# Minibinder replacements on an Enterococcus DUF3958 family protein

The binder covered a long, largely helical surface of the target, an Enterococcus DUF3958 family protein, where aliphatic and aromatic side chains lay among charged ones. All structures were computed, and every statement about binding rested on a predicted score for the interface rather than a measurement.

Target: MSNENKTINQWDELSLEERKIENAMDEATEMKRKIARIEDEYEELFAHTTHLAERLDKFSKNESDRYLFEDIQWQIRQKQKDVFHYLEDEKDTLQKELKELEDRDNEIFYEKKKMLVEEEYDGN

Starting binder: MSEREKERRRRAKEMEDKAEKYAEEDRENIRKLREALERGLLDVSISLLYEALRAAVLMLDPPEDLDGDKSEYRGMLDDLDDLIEELIERLKRR

The two are predicted to dock like this:
Amino acid sequence: MSNENKTINQWDELSLEERKIENAMDEATEMKRKIARIEDEYEELFAHTTHLAERLDKFSKNESDRYLFEDIQWQIRQKQKDVFHYLEDEKDTLQKELKELEDRDNEIFYEKKKMLVEEEYDGN
Amino acid sequence: MSEREKERRRRAKEMEDKAEKYAEEDRENIRKLREALERGLLDVSISLLYEALRAAVLMLDPPEDLDGDKSEYRGMLDDLDDLIEELIERLKRR
Repeated sequence: MSNENKTINQWDELSLEERKIENAMDEATEMKRKIARIEDEYEELFAHTTHLAERLDKFSKNESDRYLFEDIQWQIRQKQKDVFHYLEDEKDTLQKELKELEDRDNEIFYEKKKMLVEEEYDGN
Repeated sequence: MSEREKERRRRAKEMEDKAEKYAEEDRENIRKLREALERGLLDVSISLLYEALRAAVLMLDPPEDLDGDKSEYRGMLDDLDDLIEELIERLKRR
């Protein structure tokens, strides 16, 4: 196998990996966009549920009923904390993944640039 | 599919099954609440409303499946909104 064929195979291999990385970055970016949409959706759902519970608390006339709707408000707050903690962790994971993909993409860019410089020397 | 994606989909299935269980309970609680309000059973209506809100909150697990649909949950909140207004009006007349 000639050195020219070996260089062409290496270039093709890097180009294939680069394409896979770009696809993975696109998928991770799409997932981040979905999470942002879901955050807005859950904020609305929790605001609506909280409003229902607050309305009932306002009209409660005895301690037994008041306790029930105070308990529900506490449960809503705990669930909201759990959901948004989960969503924040997912965003952090995706951001770490995007940084790793970007770093590898940069490595491939410099490897391809180095191969072009070496080919230019041979062509002189 | 990555191992992380496979695990996420497995957890999403478990949470979907749990959410469906609470959705079924909530649909039944809402049905009973409507009947109790029609019969003027206000103390029972308050208890059923608490259970319906509790079931609705338990349906709101973290979304392991990011493509999940919340249309049924929104419908339940709208139903509860209407029933709460009716309960408040009946309590004002008591």

The starting binder, the first working design, met the target mainly through helices 2 and 3 and the loop between them. Below, replaced residues are the binder's and their contact partners are the target's.

## Design 1: p.Leu60Val, p.Glu64Met, p.Asp81Lys

In the loop, Leu60 packed against target Tyr42 and Phe46, and Glu64 hydrogen-bonded to Tyr86. Asp81 of helix 3 engaged His48, Leu52 and Arg55. The design was predicted to bind worse. Val60 kept its partners, but Met64 left Tyr86 and Lys81 retained only Leu52, plausibly because a positive charge suited Arg55 poorly.

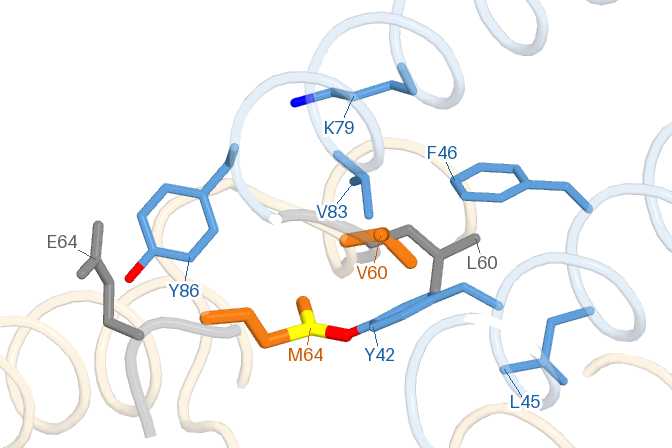
p.Leu60Val and p.Glu64Met near target Tyr42, Phe46 and Tyr86, with old side chains gray, new ones orange and target residues blue. Here and below, any dashes link polar atoms that lie close in one sampled model; a bond that most other predictions lack is treated as absent in the text.

## Design 2: p.Val57Trp, p.Asp61Phe, p.Ile84Trp

Val57 of helix 2 touched target Ile76 and Lys79, loop residue Asp61 paired with Lys79, and Ile84 lay against Leu52 and Leu56. Predicted affinity decreased sharply. The binder could not be placed reliably, perhaps because the bulky rings overfilled the interface.

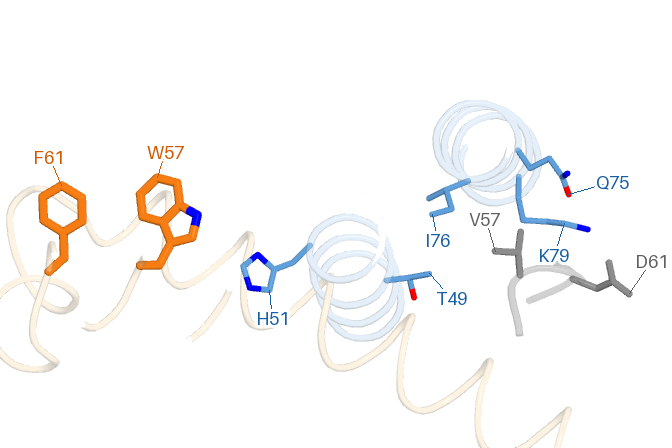
p.Val57Trp and p.Asp61Phe laid onto the earlier pose, near target Ile76 and Lys79.

## Design 3: p.Leu66Glu, p.Glu85Asp, p.Lys92Ala

Loop residue Leu66 covered target Met31, Ile35 and Ile38, while Glu85 paired with Arg55 and Lys92 touched Phe59. This design came out far behind in the prediction, without a trustworthy pose. A carboxylate on Leu66's hydrophobic patch was one possible cause.

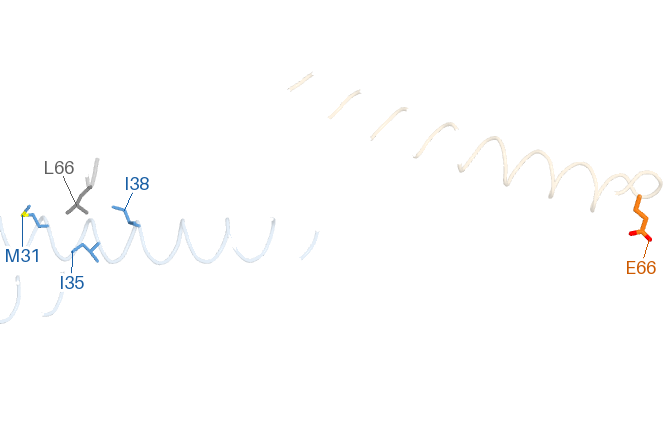
p.Leu66Glu laid onto the earlier pose, beside target Met31, Ile35 and Ile38.

## Design 4: p.Glu5Asp, p.Asp61Asn, p.Asp81Asn

Glu5 had no steady partner, whereas Asp61 and Asp81 formed salt bridges with target Lys79 and Arg55. A weaker binder was expected. Asn61 still hydrogen-bonded to Lys79, but Asn81 lost His48 and Arg55, suggesting that the charges mattered beyond side-chain shape.

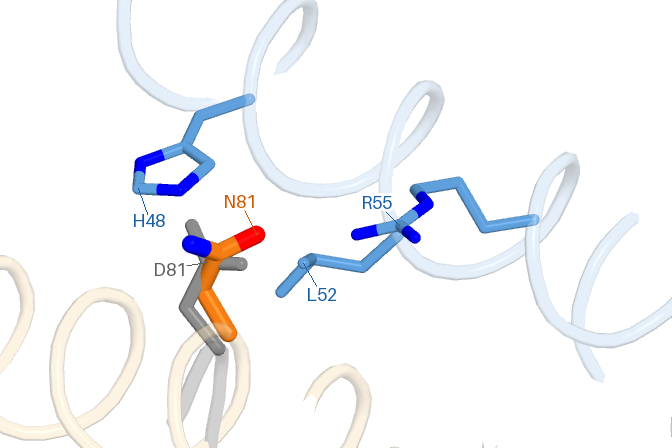
p.Asp81Asn beside target His48, Leu52 and Arg55.

## Design 5: p.Leu49Trp, p.Asp61Leu, p.Glu64Tyr

Leu49 rested on target Leu56, Asp61 paired with Lys79, and Glu64 met Tyr86. Predicted affinity was essentially unchanged. Trp49 and Tyr64 kept those partners, while Leu61 lost the salt bridge but kept a backbone bond to Tyr42. Gains and losses may have cancelled, and the starting binder remained the working design.

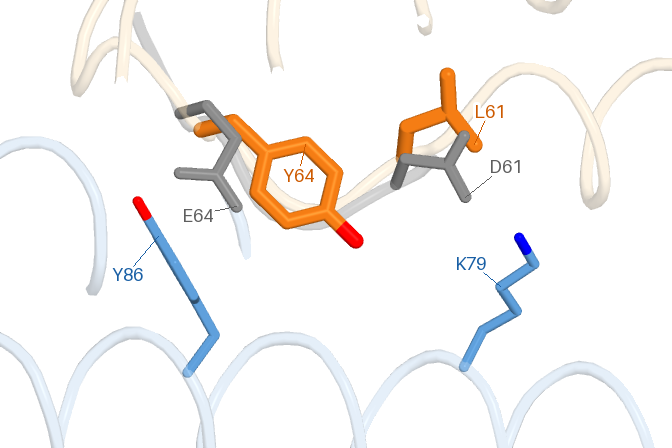
p.Asp61Leu and p.Glu64Tyr near target Lys79 and Tyr86.

## Design 6: p.Arg8Lys, p.Glu64Phe, p.Ile88Glu

Arg8 of helix 1 only grazed target Tyr86 and Glu90, Glu64 met Tyr86, and Ile88 of helix 3 touched Phe59. The design was predicted to bind better and became the working design. Lys8 paired with Glu90, Phe64 packed against Tyr86, and Glu88 reached Arg55 while keeping Phe59. Both complementary charges and aromatic packing could have helped.

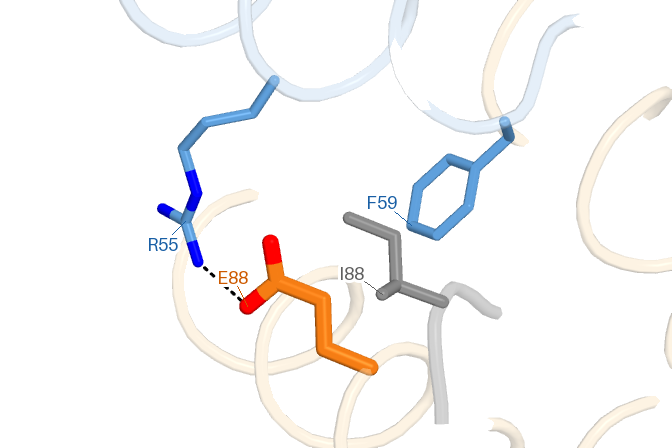
p.Ile88Glu beside target Arg55 and Phe59.

## Design 7: p.Leu60Met, p.Leu66Phe, p.Arg94Asn

Leu60 touched target Phe46, Leu66 covered Met31 and Ile38, and Arg94 sat near the like-charged Lys61. The result was inferior by the score. Met60 added Tyr42 and Leu45, Phe66 added Ile35, and Asn94 avoided the repulsion, so the new contacts did not explain the decline.

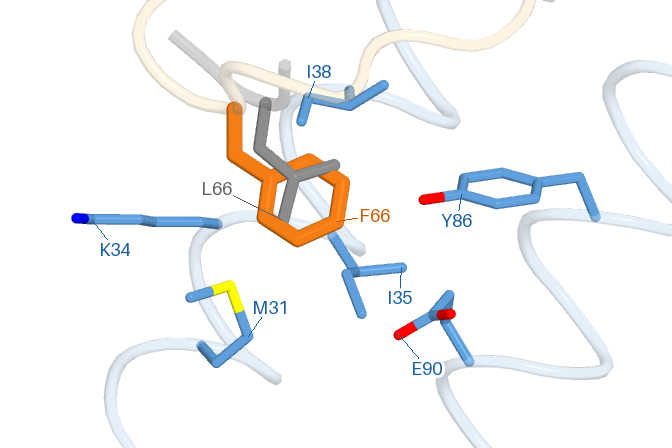
p.Leu66Phe beside target Met31, Ile35 and Ile38.

## Design 8: p.Arg54Lys, p.Asp67Ala, p.Leu87Gly

Arg54 lay against target Ile72, Asp67 paired with Lys34, and Leu87 touched Phe59. Predicted affinity decreased. Lys54 kept Ile72, but Ala67 and Gly87 scarcely reached their partners. The lost salt bridge and packing probably contributed, and glycine may have loosened helix 3.

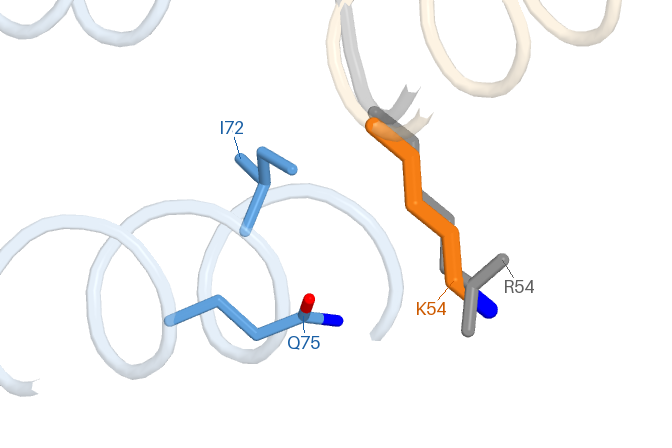
p.Arg54Lys near target Ile72 and Gln75.

## Design 9: p.Leu53Gly, p.Arg54Gln, p.Val57Ala

On helix 2, Leu53 touched target Leu52, Ala53 and Ile72, Arg54 shared Ile72, and Val57 met Gln75 and Ile76. The design came out behind in the prediction. Gly53 and Gln54 had no steady partners, Ala57 touched Lys79, and the pose shifted, probably because the helix had lost its hydrophobic anchors.

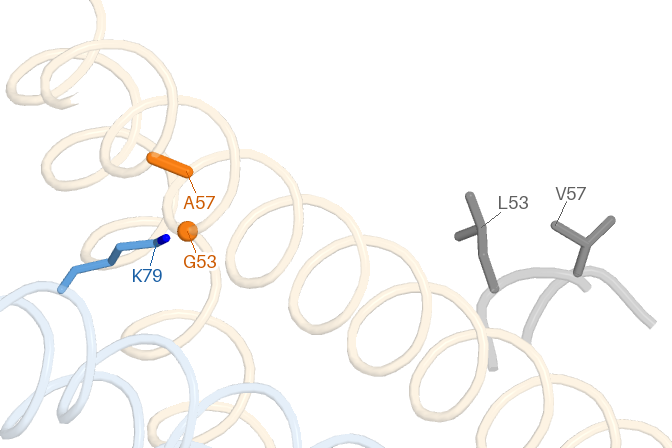
p.Val57Ala and p.Leu53Gly with target Lys79, the old binder laid onto the new pose.

## Design 10: p.Arg54Trp, p.Pro63Ile, p.Leu87Val

Arg54 touched target Ile72, Pro63 nestled among target Tyr42, Tyr86 and Leu87, and binder Leu87 met Phe59. This combination was predicted to bind worse. Trp54 added Asp71 and Gln75, and Val87 kept Phe59, but Ile63 lost its contacts. Proline's rigid ring may have shaped the loop for this site.

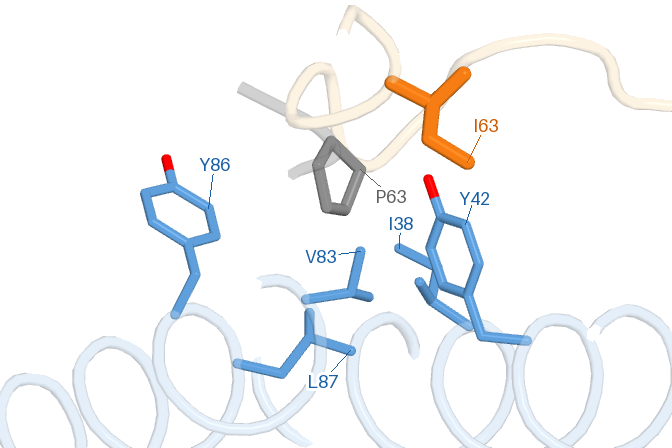
p.Pro63Ile near target Tyr42, Tyr86 and Leu87.

## Design 11: p.Ile46Glu, p.Arg74Tyr, p.Ile84Phe

Ile46 touched target Phe59, Arg74 paired with Glu41 and Glu44, and Ile84 lay against Leu52, Arg55 and Phe59. A much weaker binder was expected. Phe84 added Leu56, but Glu46 sat near the like-charged Asp65 and Tyr74 lost its partners, making electrostatics a likely cause.

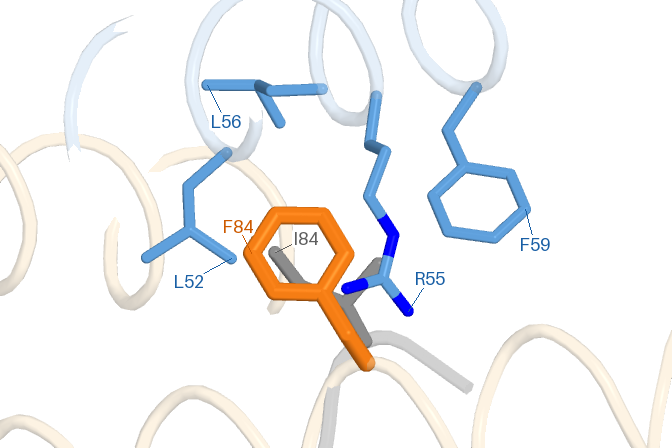
p.Ile84Phe among target Leu52, Arg55, Leu56 and Phe59.

## Design 12: p.Lys70Glu, p.Glu88Gln, p.Leu91Val

Loop residue Lys70 lay along target Glu41, Tyr42 and Leu45, Glu88 paired with Arg55, and Leu91 touched Phe59. Predicted affinity decreased steeply. The binder took a different pose, with none of the new residues in steady contact. Reversing the charge beside Glu41 may have helped dislodge it.

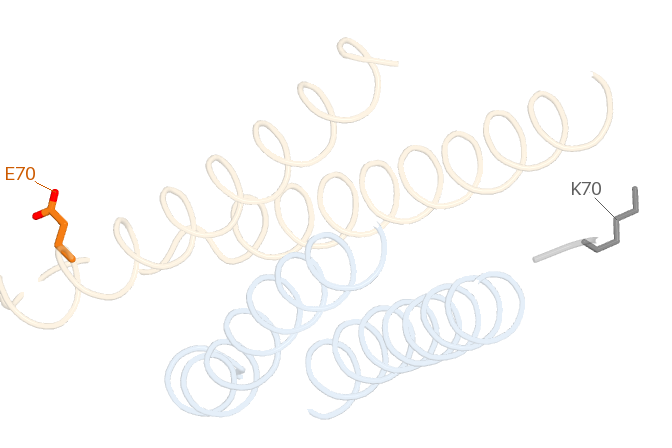
p.Lys70Glu, the old binder laid onto the new pose, with no target residue close enough to draw.

## Design 13: p.Val57Arg, p.Pro62Phe, p.Phe64Val

Val57 met target Gln75 and Ile76, Pro62 touched Asp82, Val83 and Tyr86, and Phe64 shared Tyr86. By the score, the design was far inferior. Arg57 kept its partners and hydrogen-bonded to Gln75, but Phe62 and Val64 lost theirs, pointing to the loop's fit around Tyr86 as a likely cause.

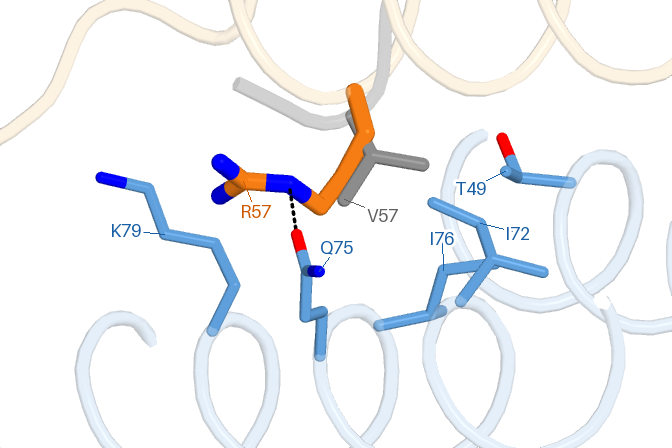
p.Val57Arg near target Gln75, Ile76 and Lys79.

## Design 14: p.Tyr50Leu, p.Phe64Tyr, p.Leu91Ala

Tyr50 of helix 2 packed against target Leu56, Leu68, Phe69 and Ile72. Phe64 touched Tyr86, and Leu91 touched Phe59. The design came out ahead in the prediction and became the working design. Tyr64 and Ala91 kept their partners, and Leu50 added Asp65. The smaller leucine may have let the helix settle, since binder Ser47, Glu51 and Leu58 also gained contacts, though no replacement was tested alone.

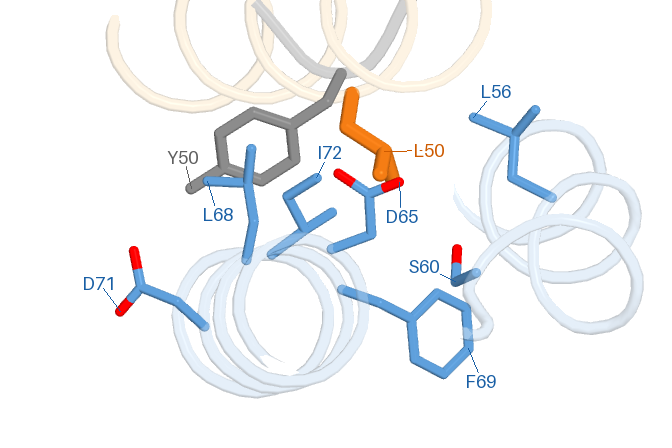
p.Tyr50Leu among target Leu56, Asp65, Leu68, Phe69 and Ile72.

## Design 15: p.Leu58Ser, p.Asp78Asn, p.Leu80Ile

Leu58 touched target Gln75 and bonded to Lys79 through the backbone, while Asp78 and Leu80 only brushed His48 and Leu52. Predicted affinity decreased. Asn78 stayed marginal and Ile80 packed against Leu52, but Ser58 kept only a hydrogen bond to Gln75. That change, or binder Glu88 losing target Lys58, may have been responsible.

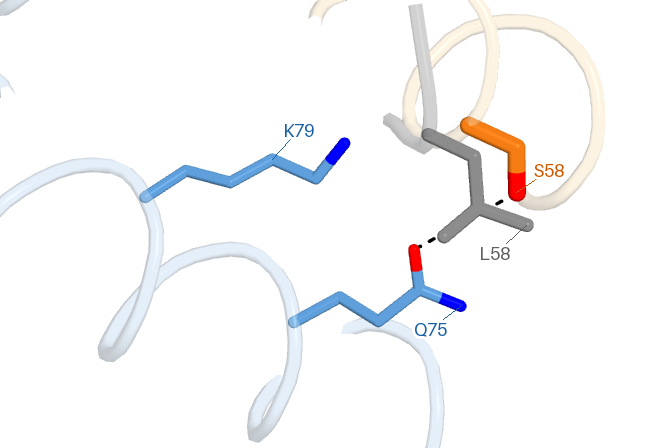
p.Leu58Ser near target Gln75 and Lys79.

## Design 16: p.Leu50Tyr, p.Tyr64Glu, p.Glu88Ile

These replacements restored starting residues. Leu50 occupied the hydrophobic pocket around target Phe69, Tyr64 touched Tyr86, and Glu88 paired with Arg55 and Lys58. The design was predicted to bind far worse. Tyr50 lost Leu56 and Asp65, Glu64 hardly reached Tyr86, and Ile88 kept only Phe59, supporting the earlier replacements as a group.

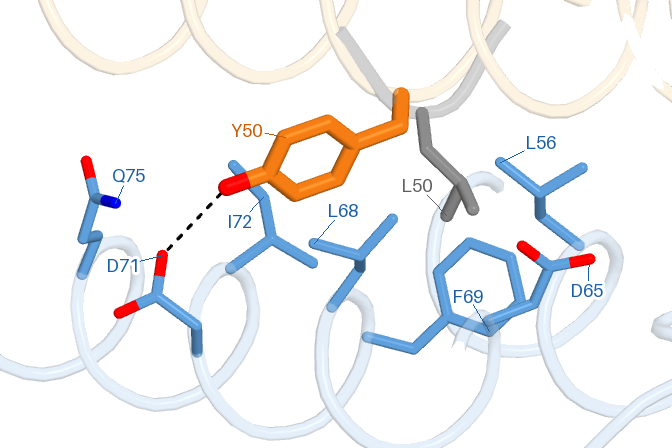
p.Leu50Tyr near target Leu56, Leu68, Phe69 and Ile72.

## Design 17: p.Lys8Arg, p.Leu50Phe, p.Leu87Pro

Lys8 paired with target Glu90, Leu50 sat in its pocket, and Leu87 touched Phe59. The prediction put this design far behind. The pose shifted, Arg8 and Pro87 lacked steady partners, and Phe50 moved to Leu45, Thr49 and Ile76. Proline could have distorted helix 3, so the ring at position 50 was not necessarily the cause.

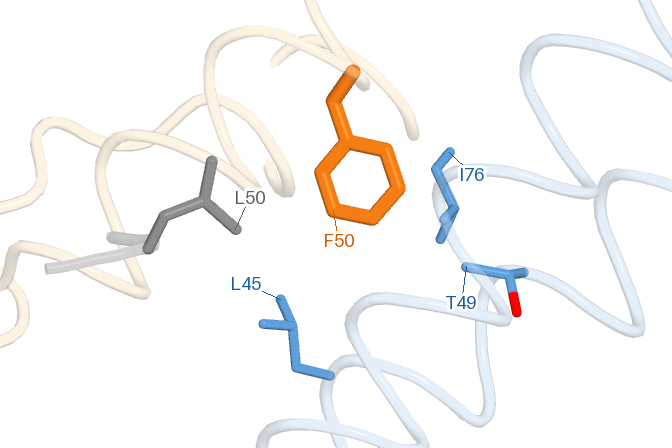
p.Leu50Phe near target Leu45, Thr49 and Ile76, the old binder laid onto the new pose.

## Design 18: p.Arg4Gly, p.Leu60Asn, p.Leu77Ile

Arg4 engaged target Glu90 and Thr93, Leu60 met Phe46 and Lys79, and Leu77 touched His48, Thr49 and Leu52. The design was expected to be a weaker binder. Asn60 kept its partners, but Gly4 had none and Ile77 lost Leu52. The missing salt bridge and reduced packing were both plausible causes.

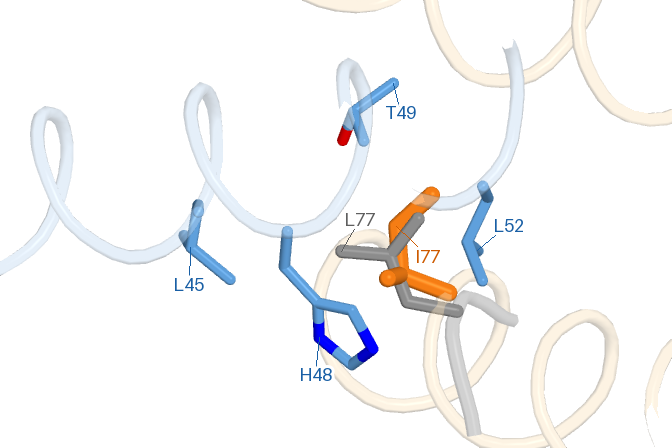
p.Leu77Ile near target His48, Thr49 and Leu52.

## Design 19: p.Arg4Asn, p.Leu50Met, p.Glu88Leu

Arg4 paired with target Glu90, Leu50 occupied its pocket, and Glu88 paired with Arg55 and Lys58. The result was inferior by the score. Asn4 and Leu88 lost those salt bridges, and Met50 gained Ser60 but left Leu56, Phe69 and Ile72. Both charge pairing and pocket fit appeared to suffer.

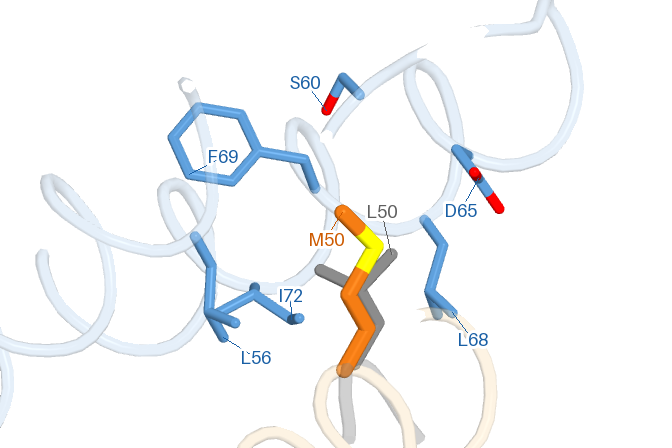
p.Leu50Met near target Ser60, Asp65 and Leu68.

## The final design and the target's preferences

Design 14 was the best overall, with a confidently modelled interface, and was predicted to bind far better than the start. It carried p.Arg8Lys, p.Tyr50Leu, p.Glu64Tyr, p.Ile88Glu and p.Leu91Ala.

Final binder: MSEREKEKRRRAKEMEDKAEKYAEEDRENIRKLREALERGLLDVSISLLLEALRAAVLMLDPPYDLDGDKSEYRGMLDDLDDLIEELEERAKRR

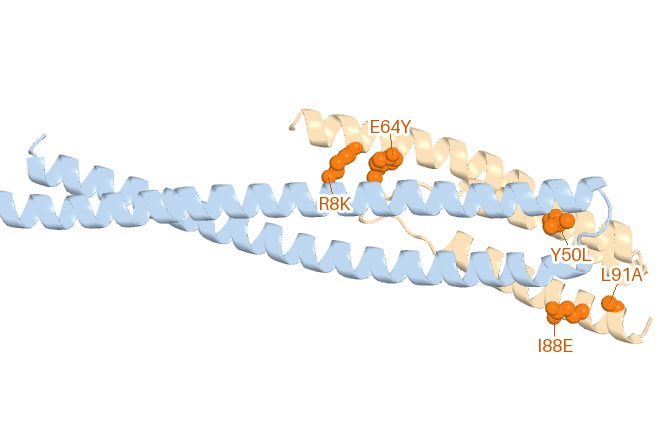
The final complex, with the target pale blue, the binder pale orange and side chains differing from the start as orange spheres.

Because replacements came in groups, preferences at single positions remained inferences. The predictions favored an aliphatic face on binder helix 2, with Leu50, Leu53 and Val57 covering the target surface around Leu56, Phe69, Ile72 and Ile76. In the loop, they favored Pro62, Pro63 and an aromatic residue at 64 around target Tyr86, with Leu66 on Met31 and Ile38. On helix 3, Leu77, Ile84 and Leu87 covered the stretch from target His48 to Phe59.

Around this packing, the predictions favored complementary charges. Binder Arg4 and Lys8 faced target Glu90, and Lys70 and Arg74 faced the acidic patch at Glu41 and Glu44. Binder Asp81 and Glu88 met target Arg55, with Glu88 also reaching Lys58, and Asp67 met Lys34. The predictions generally disfavored designs that removed or reversed these charges, replaced the loop prolines, put glycine or proline into the contacting helices, or introduced several bulky rings into the central interface.